Student: The target is a bacterial thioesterase domain-containing protein, with this sequence: MTKLGWQPNHSFIVRMKTWFDQTDGLGILHHSHYVLLMERAQKTFFVEVMGKDTLDPAIAPDVYVVVRDLQLHYHSPIRPECEVDVILKVKKVRAAGLTVDFEFRSTDHSVLYARGSRTVCRLEGTSHQPCPWTEEFREKHEKLIG

The starting antibody Fv is: VH: DVQLQESGPSLVKPSQTLSLTCSVTGDSVTNMFLSWIRKFPGNRLEYMGYVDIVGKTNYNPSLKSRISITRDTSKNQYYLDLNSVTTEDTATYYCANWQLKYWGQGTLVTVSA VL: DIVLTQSPATLSVTPGNSVSLSCRASQSIRYDLHWYQQKSHESPRLLIKYASDLESGIPSRFRGRGRGTRFRLSINSVETEDFGMYFCQQSKTENWTFGGGTKLEIK

Tutor: All structures and binding effects here are computed predictions, not experimental measurements.

Student: Numbering each chain sequentially, what does light-chain aspartate 53 to arginine do?

Tutor: It is predicted to bind far worse. Asp53, in CDR-L2, forms a salt bridge with target Lys143, and arginine probably turns that attraction into repulsion. The variant has no reliable pose, so its contacts are unknown.

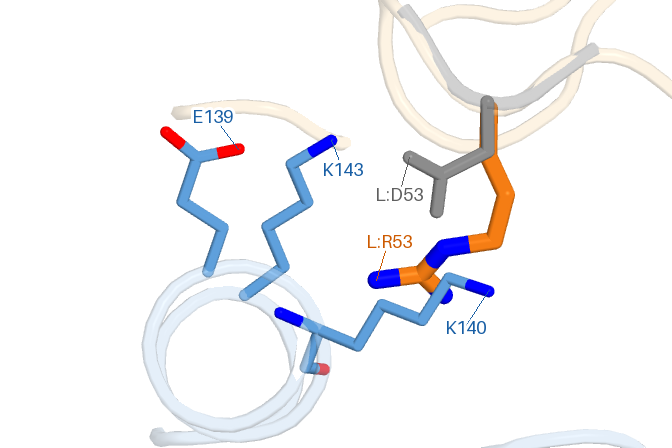
Light-chain aspartate 53 to arginine is overlaid on the earlier pose near target Lys140 and Lys143, with the old side chain gray, the new orange and target residues blue. Dashes in these pictures mark polar contacts in a single prediction; a bond that most other predictions lack is treated as absent in the text.

Student: What about heavy-chain asparagine 31 to tyrosine?

Tutor: The modelled interaction gets stronger, making this the current lead. In CDR-H1, Asn31 rests against target Leu4, whereas tyrosine only grazes target Arg15. So faint a contact does not explain the gain.

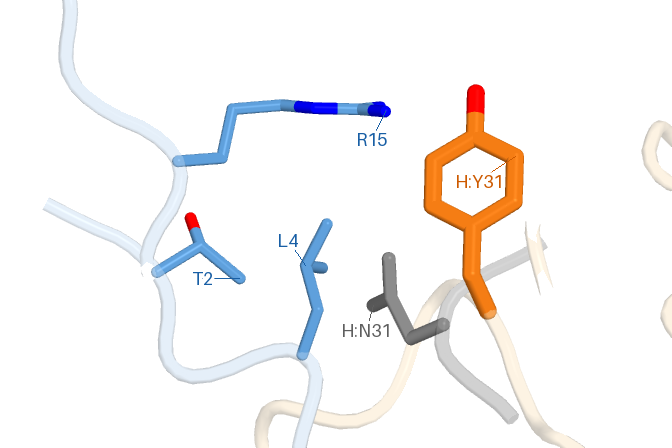
Heavy-chain asparagine 31 to tyrosine is shown with target Thr2, Leu4 and Arg15.

Student: And heavy-chain tryptophan 98 to tyrosine?

Tutor: This variant is superior by the score and becomes the current lead. Trp98, in CDR-H3, lies against target Trp6, Gln7 and Pro8, and tyrosine keeps Trp6 and Gln7. The smaller ring may fit this strand more comfortably.

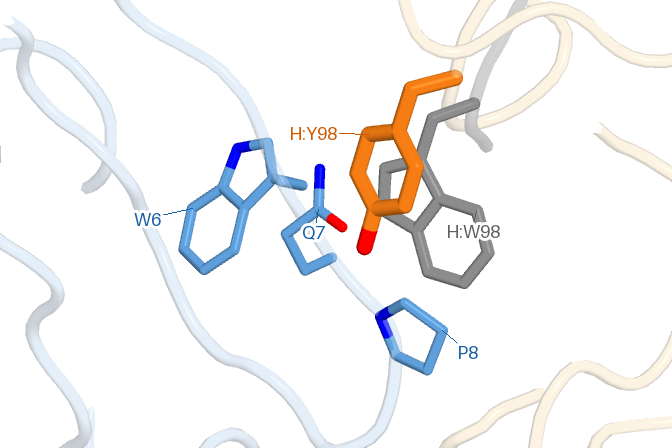
Heavy-chain tryptophan 98 to tyrosine is shown with target Trp6, Gln7 and Pro8.

Student: How does heavy-chain asparagine 58 to glycine fare?

Tutor: Predicted binding is about the same, so the current lead stays. Neither residue at this CDR-H2 position touches the target consistently. Heavy-chain Phe33 loses contact with target Gln7, at no evident cost.

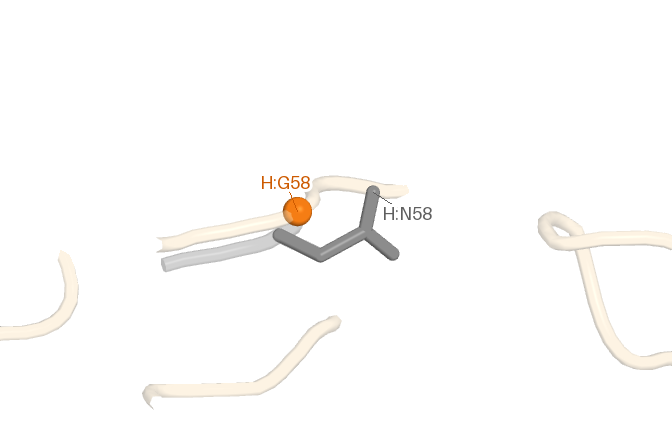
Heavy-chain asparagine 58 to glycine is shown, with no target residue near enough to draw.

Student: What happens with light-chain tyrosine 31 to valine?

Tutor: The modelled interaction gets much weaker. Both residues touch target Lys143 from CDR-L1, so the contact alone does not explain it. A broad aromatic ring may cover the lysine's long side chain in a way valine cannot.

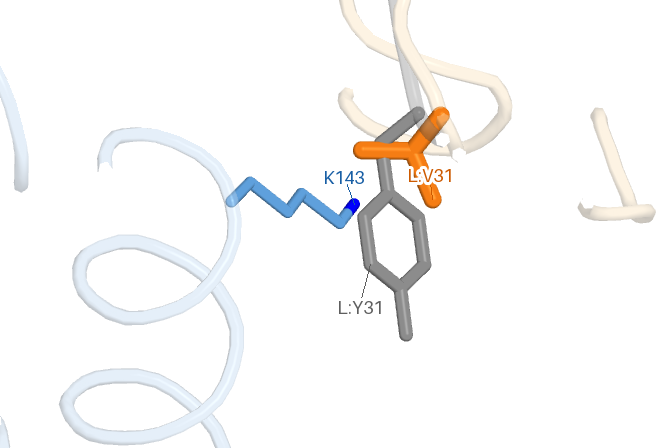
Light-chain tyrosine 31 to valine is shown with target Lys143.

Student: And heavy-chain tyrosine 98 to glutamate?

Tutor: The score is essentially unchanged, and Tyr98 stays. Glutamate keeps target Trp6 but gives up Gln7. Heavy-chain Phe33 also loses Gln7 and light-chain Tyr50 loses target His10, while heavy-chain Tyr50 gains target Pro8. A ring seems optional at 98.

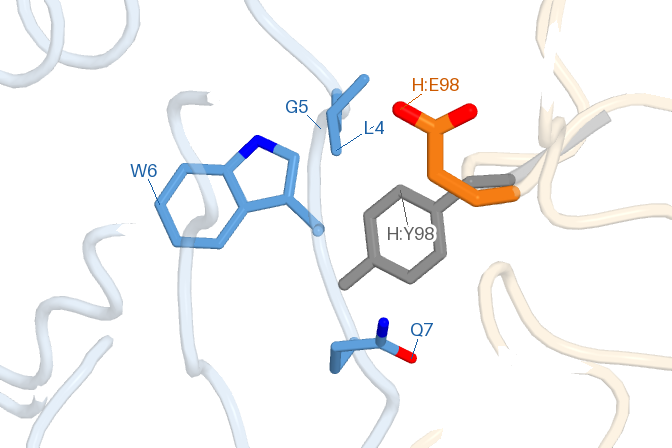
Heavy-chain tyrosine 98 to glutamate is shown with target Leu4, Gly5, Trp6 and Gln7.

Student: What about heavy-chain tyrosine 98 to valine?

Tutor: It is predicted to bind worse. Valine trades target Trp6 and Gln7 for Pro8. Heavy-chain Tyr50 and light-chain Trp96 also meet Pro8, and light-chain Tyr50 leans on target Lys143, without making up the loss. Tryptophan, tyrosine and glutamate can all reach Trp6, so valine may be too short.

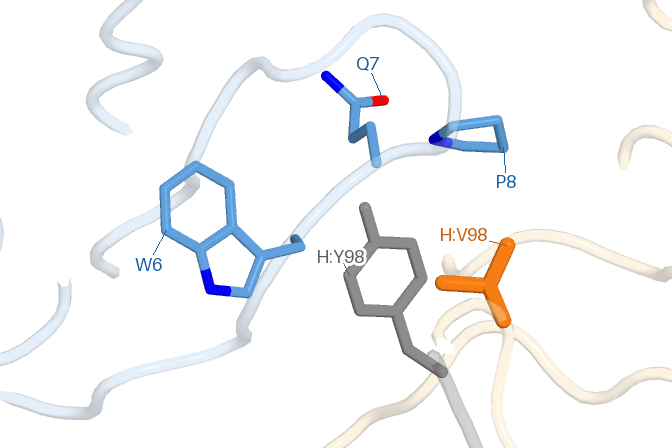
Heavy-chain tyrosine 98 to valine is shown with target Trp6, Gln7 and Pro8.

Student: Suppose we combine heavy-chain tyrosine 31 to asparagine, heavy-chain phenylalanine 33 to leucine and light-chain tryptophan 96 to phenylalanine?

Tutor: Together they are predicted to bind better, and all carry forward into the current lead. Restored Asn31 sits against target Leu4, which Tyr31 only brushes in the preceding lead. Leu33 keeps target Pro8 but drops Gln7, and position 96, in CDR-L3, has no lasting target contact either way. Light-chain Glu94 gains Pro8, while heavy-chain Tyr98 loses target Trp6. Smaller side chains may settle better around the proline, but no single mutation can be credited.

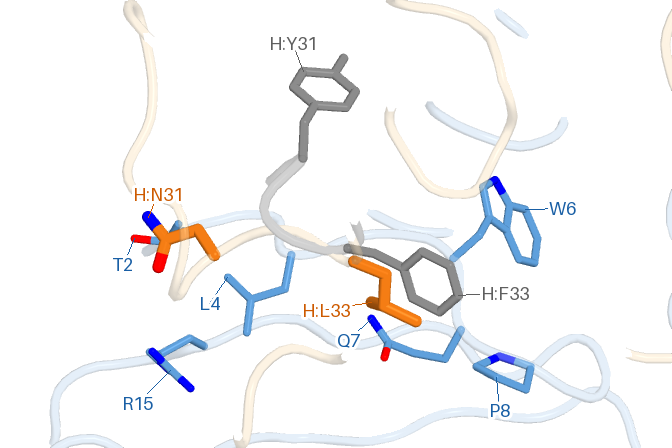
Heavy-chain phenylalanine 33 to leucine and tyrosine 31 to asparagine are shown with target Leu4, Gln7, Pro8 and Arg15.

Student: How about heavy-chain leucine 33 to valine, asparagine 58 to glycine and glutamine 99 to glutamate together?

Tutor: That variant is inferior by the score. Val33 loses target Pro8 and only skims Trp6 and Gln7. Glu99 still touches Trp6, but loses glutamine's hydrogen bond to its backbone and puts negative charge near target Glu48. Gly58 stays out of contact and made little difference alone earlier, so lost packing or repulsion seems the likelier cause.

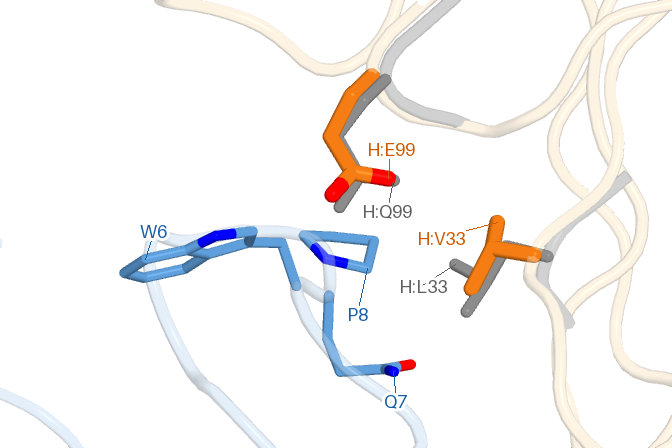
Heavy-chain leucine 33 to valine and glutamine 99 to glutamate are shown with target Trp6, Gln7 and Pro8.

Student: What does light-chain aspartate 53 to lysine do?

Tutor: The modelled interaction becomes far weaker. In the current lead, Asp53 touches target Lys140 and pairs with Lys143. As with arginine, no dependable pose emerges, which suggests that positive charge is unwelcome beside these lysines.

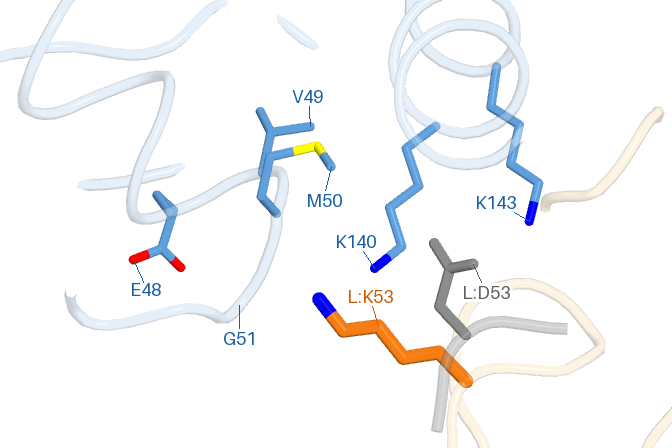
Light-chain aspartate 53 to lysine is shown with target residues including Glu48, Lys140 and Lys143.

Student: And heavy-chain tyrosine 50 to glycine?

Tutor: Predicted binding is worse. This CDR-H2 tyrosine only brushes target Pro8, and glycine makes no stable contact, though heavy-chain Tyr98 regains target Trp6. The ring may matter more for supporting neighbouring binder residues than for touching the target.

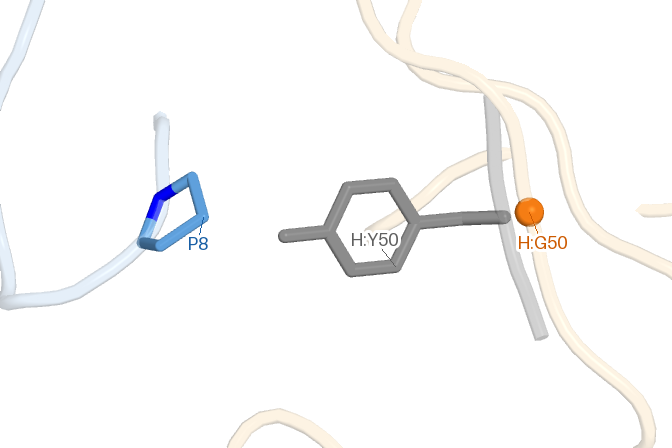
Heavy-chain tyrosine 50 to glycine is shown with target Pro8.

Student: What about light-chain aspartate 32 to leucine?

Tutor: By the score, it is far inferior. Asp32, in CDR-L1, hydrogen-bonds to target His10. Leucine still touches the histidine but its side chain cannot hydrogen-bond, so this spot appears to need a polar partner.

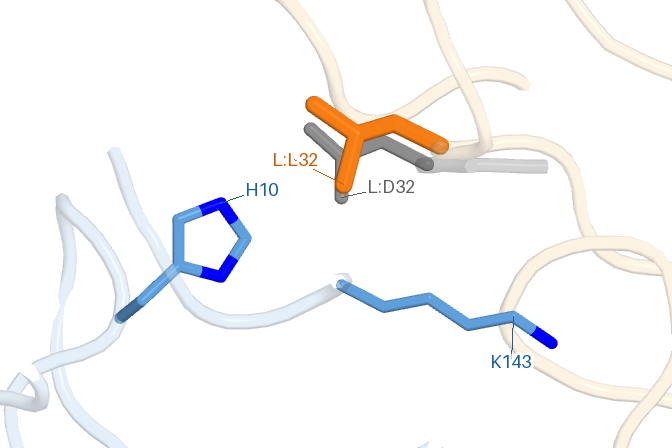
Light-chain aspartate 32 to leucine is shown with target His10 and Lys143.

Student: What if heavy-chain valine 54 to leucine comes with light-chain tyrosine 50 to threonine and serine 52 to aspartate?

Tutor: The modelled interaction holds about level, and the current lead stays. Leu54, like valine, touches target Asp108 and His109. Thr50 loses target His10 and Leu144, but keeps the backbone hydrogen bond to Lys143 and adds packing and hydrogen bonding there. Asp52 replaces serine's hydrogen bond to Lys143 with a salt bridge, while light-chain Asp53 loses its own. Heavy-chain Ile53 and Tyr98 let go of target His109 and Gln7, respectively. Gains and losses may cancel.

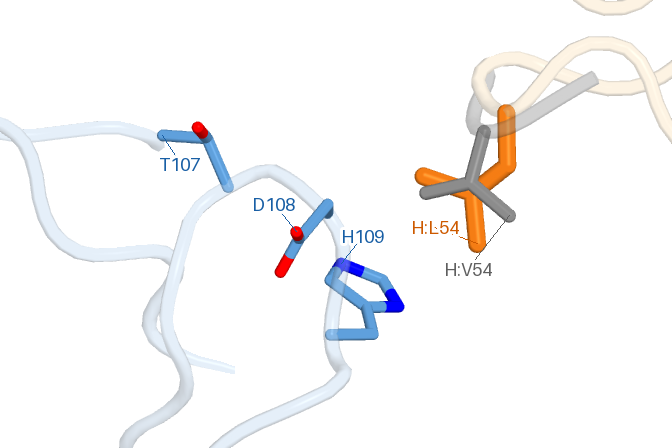
Heavy-chain valine 54 to leucine is shown with target Thr107, Asp108 and His109.

Student: How does heavy-chain glutamine 99 to methionine do?

Tutor: The score hardly moves, so Gln99 stays. Methionine still lies against target Trp6 but loses the hydrogen bond to its backbone. That bond seems dispensable when a neutral side chain of similar length fills the space.

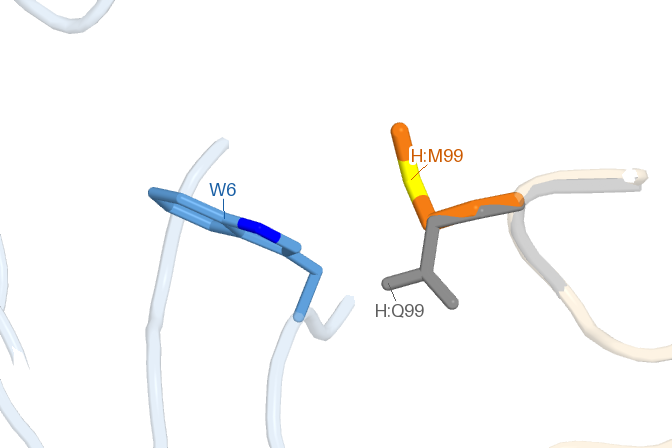
Heavy-chain glutamine 99 to methionine is shown with target Trp6.

Student: And heavy-chain valine 54 to threonine?

Tutor: It is predicted to bind about equally, and Val54 remains. Threonine has nearly valine's shape and keeps the contacts with the target loop at Asp108 and His109. Its hydroxyl brings no apparent benefit.

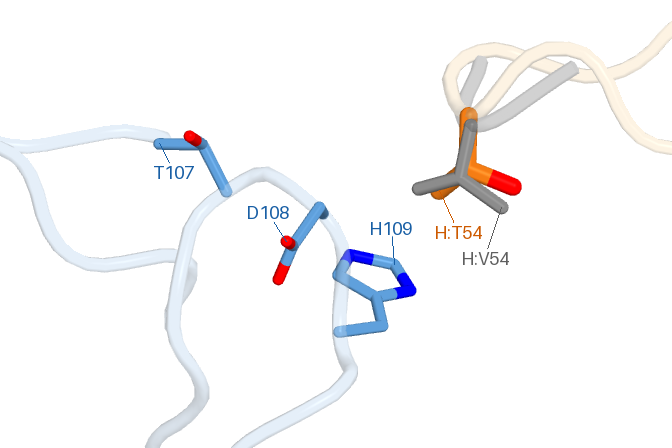
Heavy-chain valine 54 to threonine is shown with target Thr107, Asp108 and His109.

Student: What about heavy-chain leucine 33 to phenylalanine and valine 54 to isoleucine, with light-chain tyrosine 50 to histidine?

Tutor: The combination is predicted to bind much worse. Phe33 touches target Gln7 as well as Pro8, while Ile54 keeps Asp108 but loses His109. His50 retains the backbone hydrogen bond to target Lys143 but loses His10 and Leu144, without the extra Lys143 contacts seen with threonine. That may contribute, though the mutations cannot be separated.

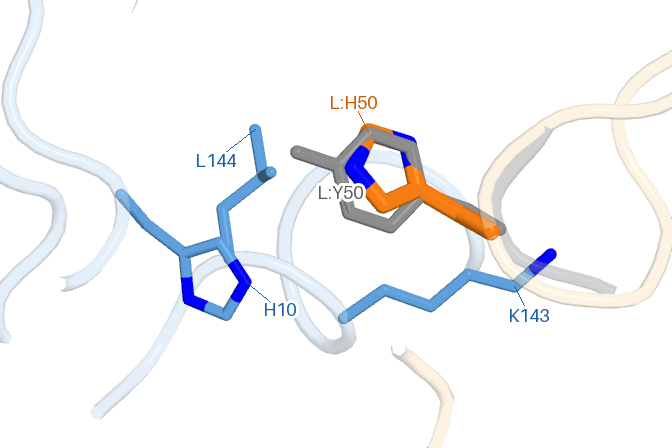
Light-chain tyrosine 50 to histidine is shown with target His10, Lys143 and Leu144.

Student: Which design is best overall?

Tutor: The current lead, which differs from the start by heavy-chain phenylalanine 33 to leucine, heavy-chain tryptophan 98 to tyrosine and light-chain tryptophan 96 to phenylalanine. It is predicted to bind far better than the start, with a confidently modelled interface.

Its sequence is: VH: DVQLQESGPSLVKPSQTLSLTCSVTGDSVTNMLLSWIRKFPGNRLEYMGYVDIVGKTNYNPSLKSRISITRDTSKNQYYLDLNSVTTEDTATYYCANYQLKYWGQGTLVTVSA VL: DIVLTQSPATLSVTPGNSVSLSCRASQSIRYDLHWYQQKSHESPRLLIKYASDLESGIPSRFRGRGRGTRFRLSINSVETEDFGMYFCQQSKTENFTFGGGTKLEIK

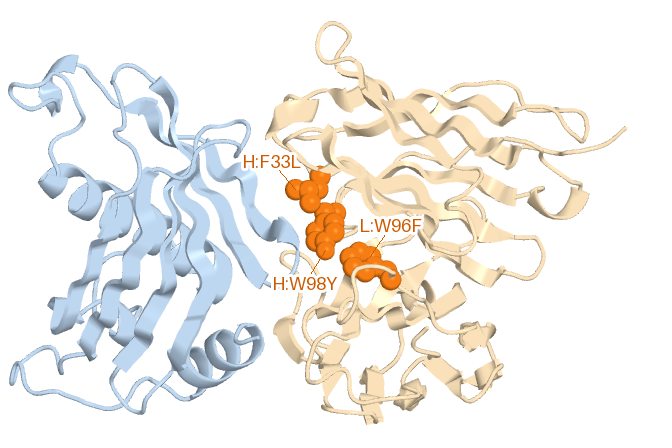
The final complex has the target pale blue, the binder pale orange and side chains that differ from the start as orange spheres.

Student: What does this target want from a binder?

Tutor: On the light chain, the predictions favor surrounding target Lys143 with an aromatic at 31, hydrogen bonds from 50 and 52, and an acid at 53. They also favor Asp32 as a polar partner for target His10. Arg30 hydrogen-bonds to the backbone of target Glu142 and Ile145, though no variant tests it.

On the heavy chain, they favor covering target Trp6 to Pro8 with Leu33, a side chain longer than valine at 98, such as tyrosine, and a long neutral one at 99, while keeping Tyr50. Positions 54 and 58 look more tolerant.

They disfavor positive charge at light-chain 53, valine at light-chain 31, leucine at light-chain 32, glycine at heavy-chain 50 and, less certainly, an acid at heavy-chain 99 near target Glu48.